Designing a minibinder against a bacterial EVE domain-containing protein

This site on a bacterial EVE domain-containing protein poses a mixed chemical problem. Its loops and strands present acidic side chains and backbone polar groups alongside tyrosine, valine, proline and alanine. A binder has to cover the nonpolar surface while compensating the polar groups for any water it displaces.

Target sequence: MAYWLLKTEPTDYSYFDLERDGSTVWDGVNNSLALKYLRTMFQNDLALIYHTGKERQVIGVAEIISQPYADPALNDSKRVVVDVQAVQRVPQPVTLVQIKQDGKFTDFDLLRLPRLSVVPVSEFYWHCLIEKAELNLLKVSK

Starting minibinder, 65 residues: DEELDRRMDELARLGAETLTPKRFRRALYRIAFARGYRASDLAPFAEFVRRYYQRFLAYQAELAQ

This is the structural model for those sequences.
Amino acid sequence: MAYWLLKTEPTDYSYFDLERDGSTVWDGVNNSLALKYLRTMFQNDLALIYHTGKERQVIGVAEIISQPYADPALNDSKRVVVDVQAVQRVPQPVTLVQIKQDGKFTDFDLLRLPRLSVVPVSEFYWHCLIEKAELNLLKVSK
Amino acid sequence: DEELDRRMDELARLGAETLTPKRFRRALYRIAFARGYRASDLAPFAEFVRRYYQRFLAYQAELAQ
Repeated sequence: MAYWLLKTEPTDYSYFDLERDGSTVWDGVNNSLALKYLRTMFQNDLALIYHTGKERQVIGVAEIISQPYADPALNDSKRVVVDVQAVQRVPQPVTLVQIKQDGKFTDFDLLRLPRLSVVPVSEFYWHCLIEKAELNLLKVSK
Repeated sequence: DEELDRRMDELARLGAETLTPKRFRRALYRIAFARGYRASDLAPFAEFVRRYYQRFLAYQAELAQ
């Protein structure tokens, strides 16, 4: 099982939209590094959904529910997507400011590569983020 | 299915007036998943999405003239 952070602009598609839909195709990724990460995802991987723009905060948990596959709306096999399913809102949103001020996230790509929309999250960072969000880890592992 | 096609075509036509491409894709995905399409059986899912997304784009292009 791997851990991820997926960015979305909430005025375009929010975690609340994902909750309403239940699941969706996580499409629109065009950056080569982000696409490389998408290709390494497996079903049952977990992701934190991060709202960009003015919010800049972790809002909820989603599950990867498919293998990577070619975007069905495009004729380009290099543009891969995955399906995601809403799992649970976090009880306490975790802001970018909180992450920066914490000091434990020294090499976290959320901070190092601010334009990267698909971010690998180490098990250590995942644990730290879930604790700040006040989530029970056992609930999000299913 | 002729009735499904009519309903999806109407959705594409009306959506072209009111929805962005991204929001229309979200509606398509929701409908496809509700009808039982699975990522593991990609060909039917991809055909459904591509068919009605292309109609949406065509209608949207007509309105922009």

The binder's second helix faces target Asp12, Val25 and Asp27, while the following loop and third helix lie against target Tyr69, Pro72 and Ala73. All structures and binding changes here are computed predictions, with no measurement to confirm them.

The first round puts serine in place of Ala39 in the binder's loop, and the design ranks far higher. Both residues rest against target Tyr69, but serine adds a hydrogen bond to target Asp83. A small hydroxyl probably suits this spot because it reaches the carboxylate with little added bulk. The swap is kept.

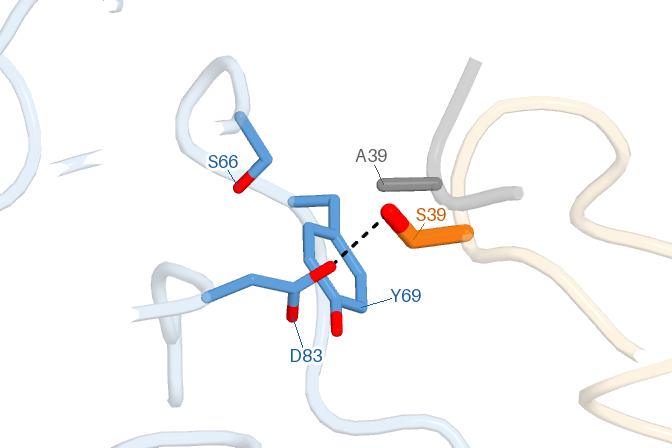
Serine (orange) in place of Ala39 (gray), with target Ser66, Tyr69 and Asp83 in blue. In every panel, a dashed line is a polar contact in that particular model; the text goes by what most predictions agree on, which may be fewer bonds.

Round two combines glutamate in place of Lys22, leucine in place of Arg23, proline in place of Arg30 and glutamine in place of Ser39. By the model, this variant is far less likely to bind. The old residues engage target Asp12, Thr11, Asp21, Tyr69 and Asp83, whereas the variant cannot be placed reliably. Charge repulsion and a proline-disrupted helix are both plausible causes.

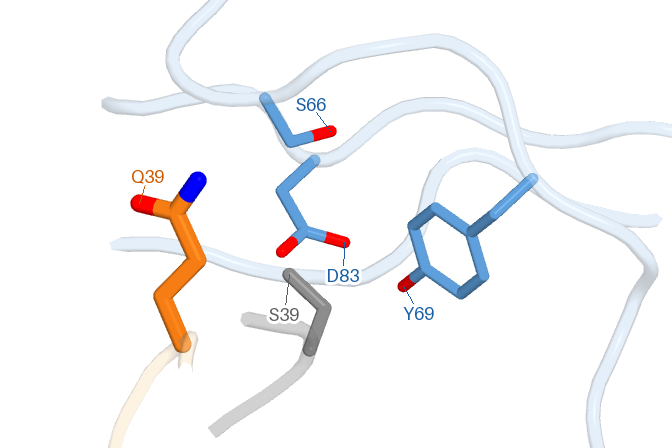
Glutamine in place of Ser39, overlaid on the earlier pose near target Ser66, Tyr69 and Asp83.

Next come glutamate in place of Lys22, methionine in place of Arg25, proline in place of Arg26 and leucine in place of Phe33. The set ranks far lower, with no dependable binding geometry. It removes side chains that form salt bridges with target Asp12 and Asp27 and a ring that covers target Thr24 and Val25, though no single swap can be blamed.

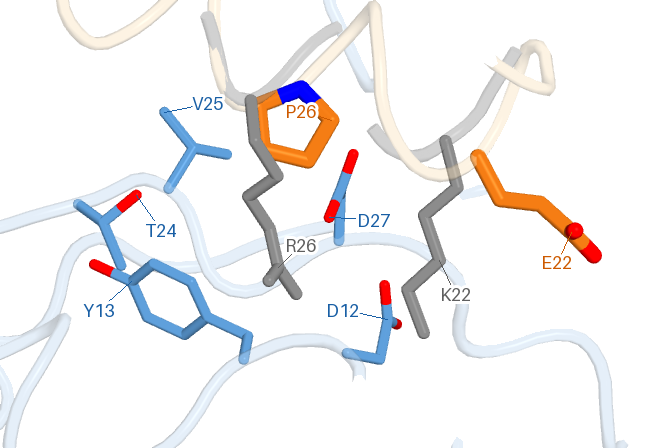
Proline in place of Arg26 and glutamate in place of Lys22, overlaid on the earlier pose near target Asp12, Tyr13 and Asp27.

Methionine in place of Ser39 is expected to reduce affinity sharply. It still touches target Tyr69 but offers no hydrogen bond to Asp83, and binder Phe33 loses contact with target Val25. This supports the idea that serine's value lies in its hydroxyl.

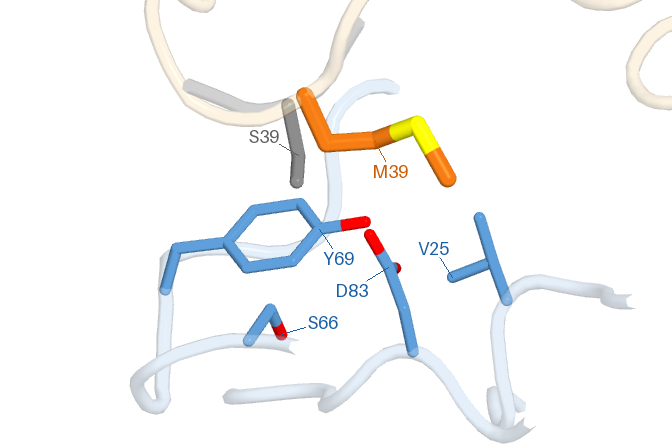
Methionine in place of Ser39, with target Val25, Tyr69 and Asp83.

Round five, tyrosine in place of Leu42 on the binder's third helix, is predicted to be beneficial. Leucine meets only target Tyr69. Tyrosine also spreads over target Ala70 and Pro72 and hydrogen-bonds to the backbone of Ala70 and Asp71, so either its broad ring or its hydroxyl could be responsible. It joins Ser39 in the best design so far.

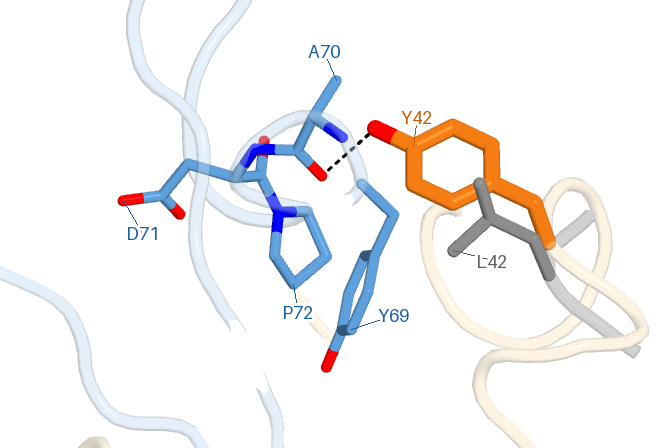
Tyrosine in place of Leu42, with target Tyr69, Ala70, Asp71 and Pro72.

With arginine in place of Phe33 on the second helix, the design ranks lower. Packing against target Val25 gives way to a hydrogen bond with Ser23 and a salt bridge with Asp83, while binder Arg23 and Arg26 lose bonds to the target backbone. The new polar contacts may not repay those losses.

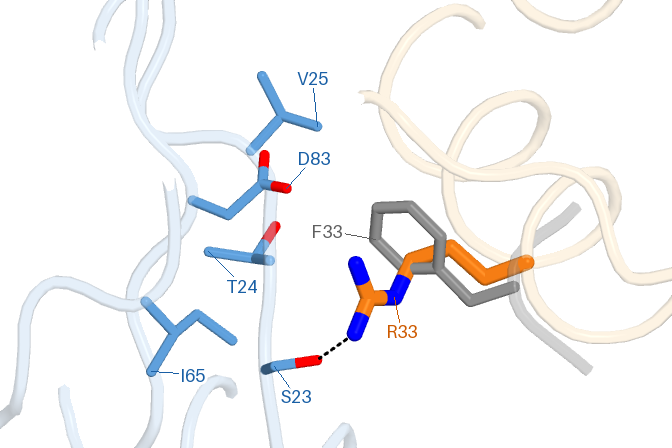
Arginine in place of Phe33, with target Ser23, Val25 and Asp83.

Lysine in place of Arg25, on the same helix, is predicted to be deleterious. Lysine keeps the salt bridge to target Asp27, adds another to Asp71 and touches Ala73, so its own contacts do not explain the result. The cost may lie with binder Arg23 and Arg26, which again lose their bonds to the target backbone.

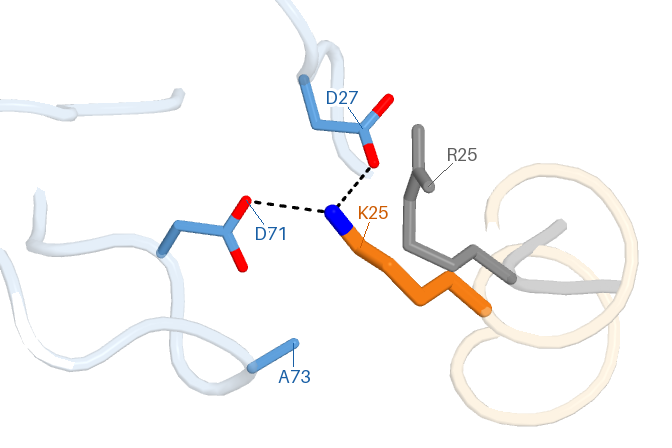
Lysine in place of Arg25, with target Asp27, Asp71 and Ala73.

Round eight tries arginine in place of Tyr42, and the model finds binding much less likely. Tyrosine lies along the target loop from Tyr69 to Pro72, whereas arginine makes no lasting contact. A flexible, charged chain seems a poor substitute for a ring on this surface.

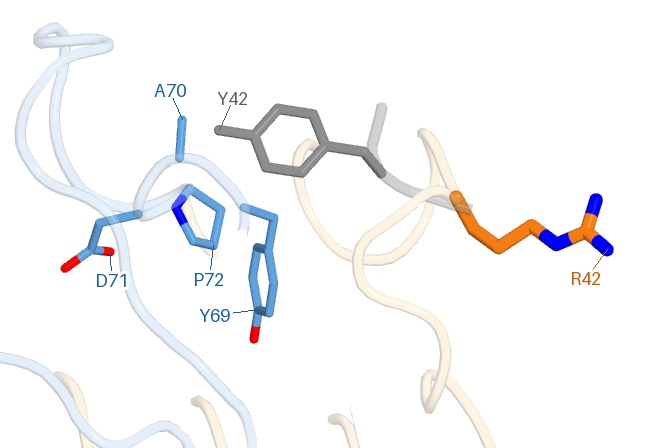
Arginine in place of Tyr42, beside target Tyr69 through Pro72.

Round nine brings arginine in place of Thr20, leucine in place of Arg26, tryptophan in place of Tyr42 and tyrosine in place of Ala46. A large reduction in affinity is expected. Binder Leu26 still meets target Tyr13 but lacks arginine's salt bridge to Asp27 and bond to the Val25 backbone. Binder Trp42 and Arg20 find no stable partner, while Tyr46 touches target Pro72 as alanine does. The losses at positions 26 and 42 are likely contributors.

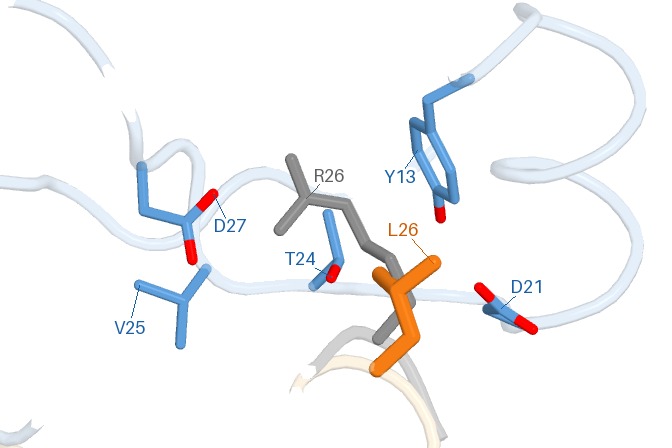
Leucine in place of Arg26, with target Tyr13, Val25 and Asp27.

Proline in place of Ser39 ranks far below the best design so far. Contact with target Tyr69 survives, and only the hydrogen bond to Asp83 disappears. This again points to the hydroxyl, although proline may also constrain the binder's loop.

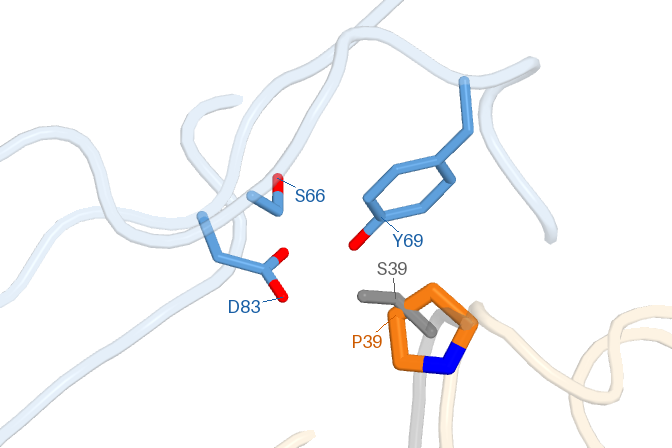
Proline in place of Ser39, with target Ser66, Tyr69 and Asp83.

The next round has methionine in place of Arg26, glutamate in place of Ser39, arginine in place of Phe45 and alanine in place of Arg50. Together they are predicted to be strongly deleterious, and the modelled complex is uncertain. The old side chains pair with target Asp27 and Asp83, cover Tyr69 and Pro72, and bond to the backbone of Pro72 and Leu74. Any of these losses could matter, as could bringing glutamate near target Asp83.

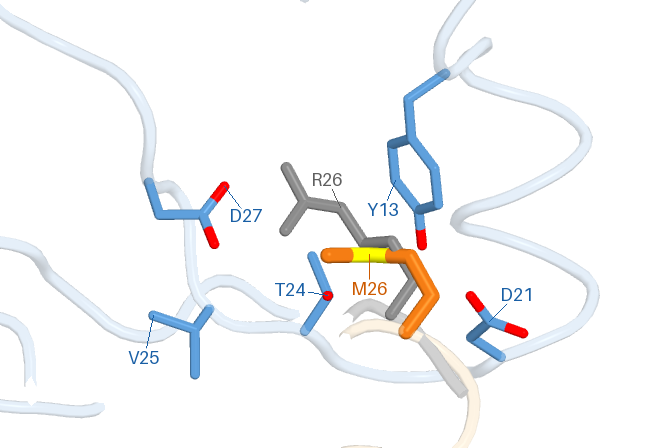
Methionine in place of Arg26, with target Tyr13, Thr24, Val25 and Asp27.

Valine in place of Thr18, arginine in place of Tyr29, glutamate in place of Ala43 and tyrosine in place of Arg55 give a design that ranks much lower. Of these binder positions, only 29 engages the target, before or after. Tyrosine there lies against target Val25 and hydrogen-bonds to Asp27; arginine keeps the Val25 contact and forms salt bridges with Asp27 and Asp71. Losing the ring may outweigh the added charge pairing, but the other swaps could act indirectly.

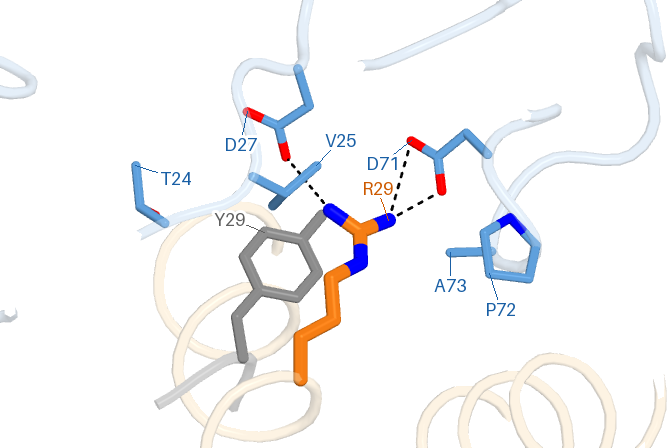
Arginine in place of Tyr29, with target Val25, Asp27 and Asp71.

In round thirteen, phenylalanine in place of Tyr42 is predicted to be neutral. The ring still covers target Tyr69, Ala70 and Pro72, without the backbone hydrogen bonds. Tyrosine's advantage over leucine therefore seems to come mainly from aromatic packing. The binder keeps Tyr42.

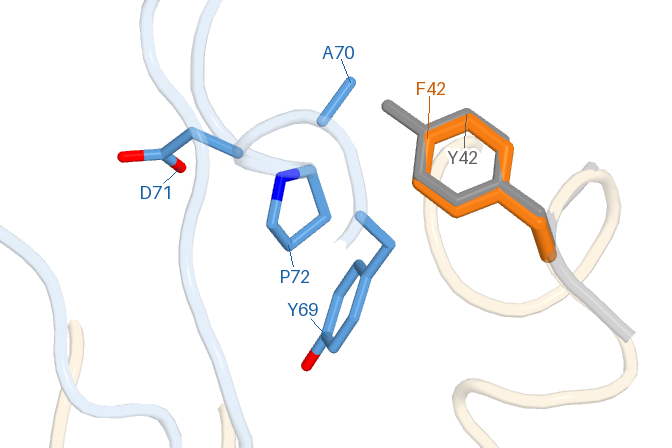
Phenylalanine in place of Tyr42, with target Tyr69, Ala70 and Pro72.

Round fourteen combines valine in place of Ala27, arginine in place of Phe33, tyrosine in place of Phe45 and glutamate in place of Gln54. The set is expected to enhance affinity. Binder position 33 shifts from target Val25 to Thr24, Tyr45 retains the packing against target Tyr69 and Pro72, and positions 27 and 54 stay off the interface. Binder Arg23 and Arg26 gain salt bridges to target Asp12, while binder Arg25 loses its bridge to target Asp27. That rearrangement may help, but no swap can be singled out, and Arg33 alone ranks lower in round six. All four are carried forward.

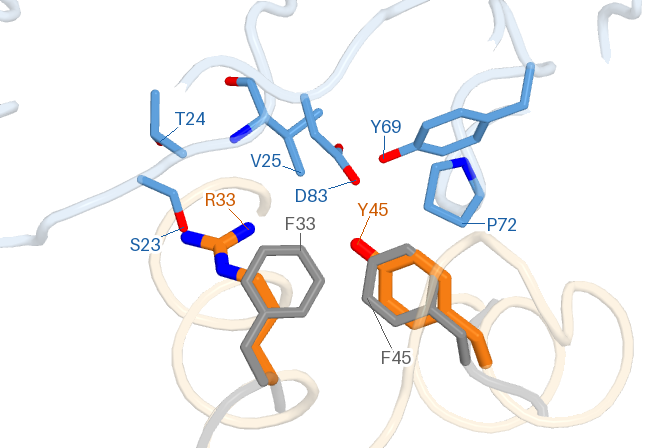
Arginine in place of Phe33 and tyrosine in place of Phe45, with target Thr24, Val25, Tyr69 and Pro72.

Proline in place of Tyr42 makes binding less likely, by the model. The ring's contacts with target Tyr69, Ala70 and Pro72 vanish with nothing to replace them, and binder Ser39 loses its bond to target Asp83. Proline may disturb the third helix and the loop before it.

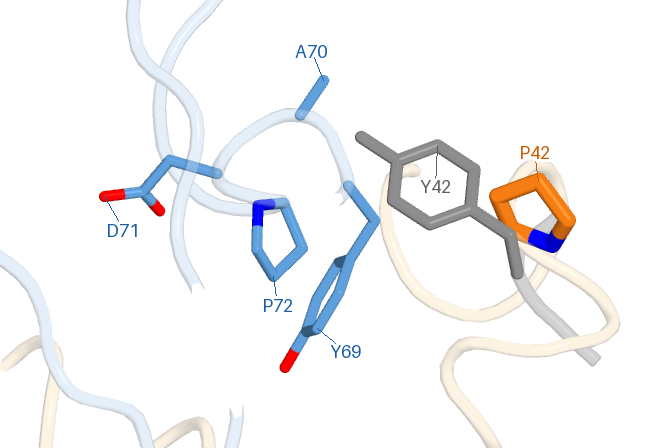
Proline in place of Tyr42, beside target Tyr69 through Pro72.

Round sixteen puts histidine in place of Arg26, arginine in place of Tyr29, leucine in place of Arg33 and glutamine in place of Ala46. The variant ranks far lower and has no trustworthy placement. Binder Arg26's salt bridges to target Asp12 and Asp27 are at stake, as is binder Tyr29's packing across target Val25, Asp27, Pro72 and Ala73, but the swaps' effects cannot be separated.

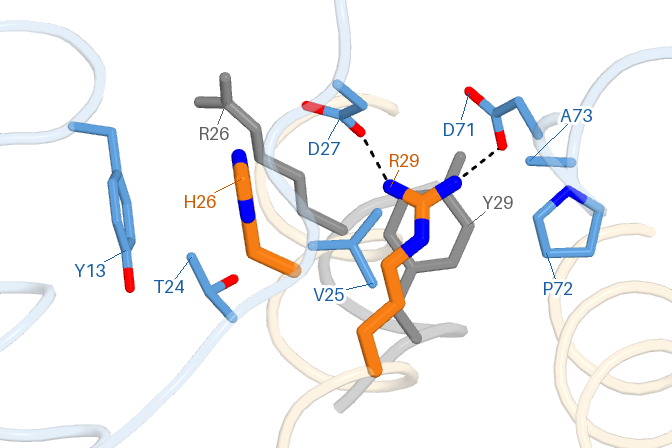
Arginine in place of Tyr29 and histidine in place of Arg26, with target Val25, Asp27, Asp71 and Pro72.

The best design overall comes from round fourteen and carries Val27, Arg33, Ser39, Tyr42, Tyr45 and Glu54. It ranks far above the start, and its interface is predicted with confidence.

Final sequence: DEELDRRMDELARLGAETLTPKRFRRVLYRIARARGYRSSDYAPYAEFVRRYYERFLAYQAELAQ

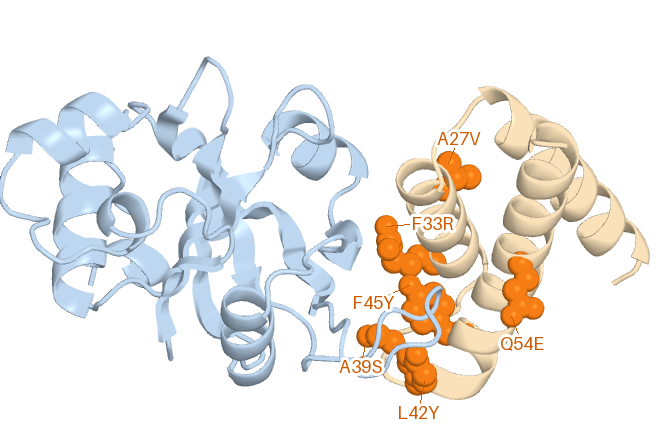
The final complex, with the target pale blue, the binder pale orange and side chains that differ from the start as orange spheres.

Against this target, the predictions most clearly favor serine at binder position 39, as a small hydrogen-bond donor to target Asp83, and tyrosine or phenylalanine at 42, covering target Tyr69, Ala70 and Pro72. With less direct evidence, they favor rings at binder positions 29 and 45, small nonpolar residues at 46 and 49 against target Pro72, and arginine at 50 to reach that loop's backbone. On the second helix, the favored design has basic residues at 22, 23, 26 and 30 facing target Asp12, Asp27 and Asp21, and arginine is preferred over lysine at 25.

The predictions disfavor losing the hydroxyl at 39, putting arginine or proline at 42, and combinations that strip positive charge from the second helix while adding proline. An extra salt bridge is not enough to improve predicted binding when existing packing and backbone hydrogen bonds are lost along the way.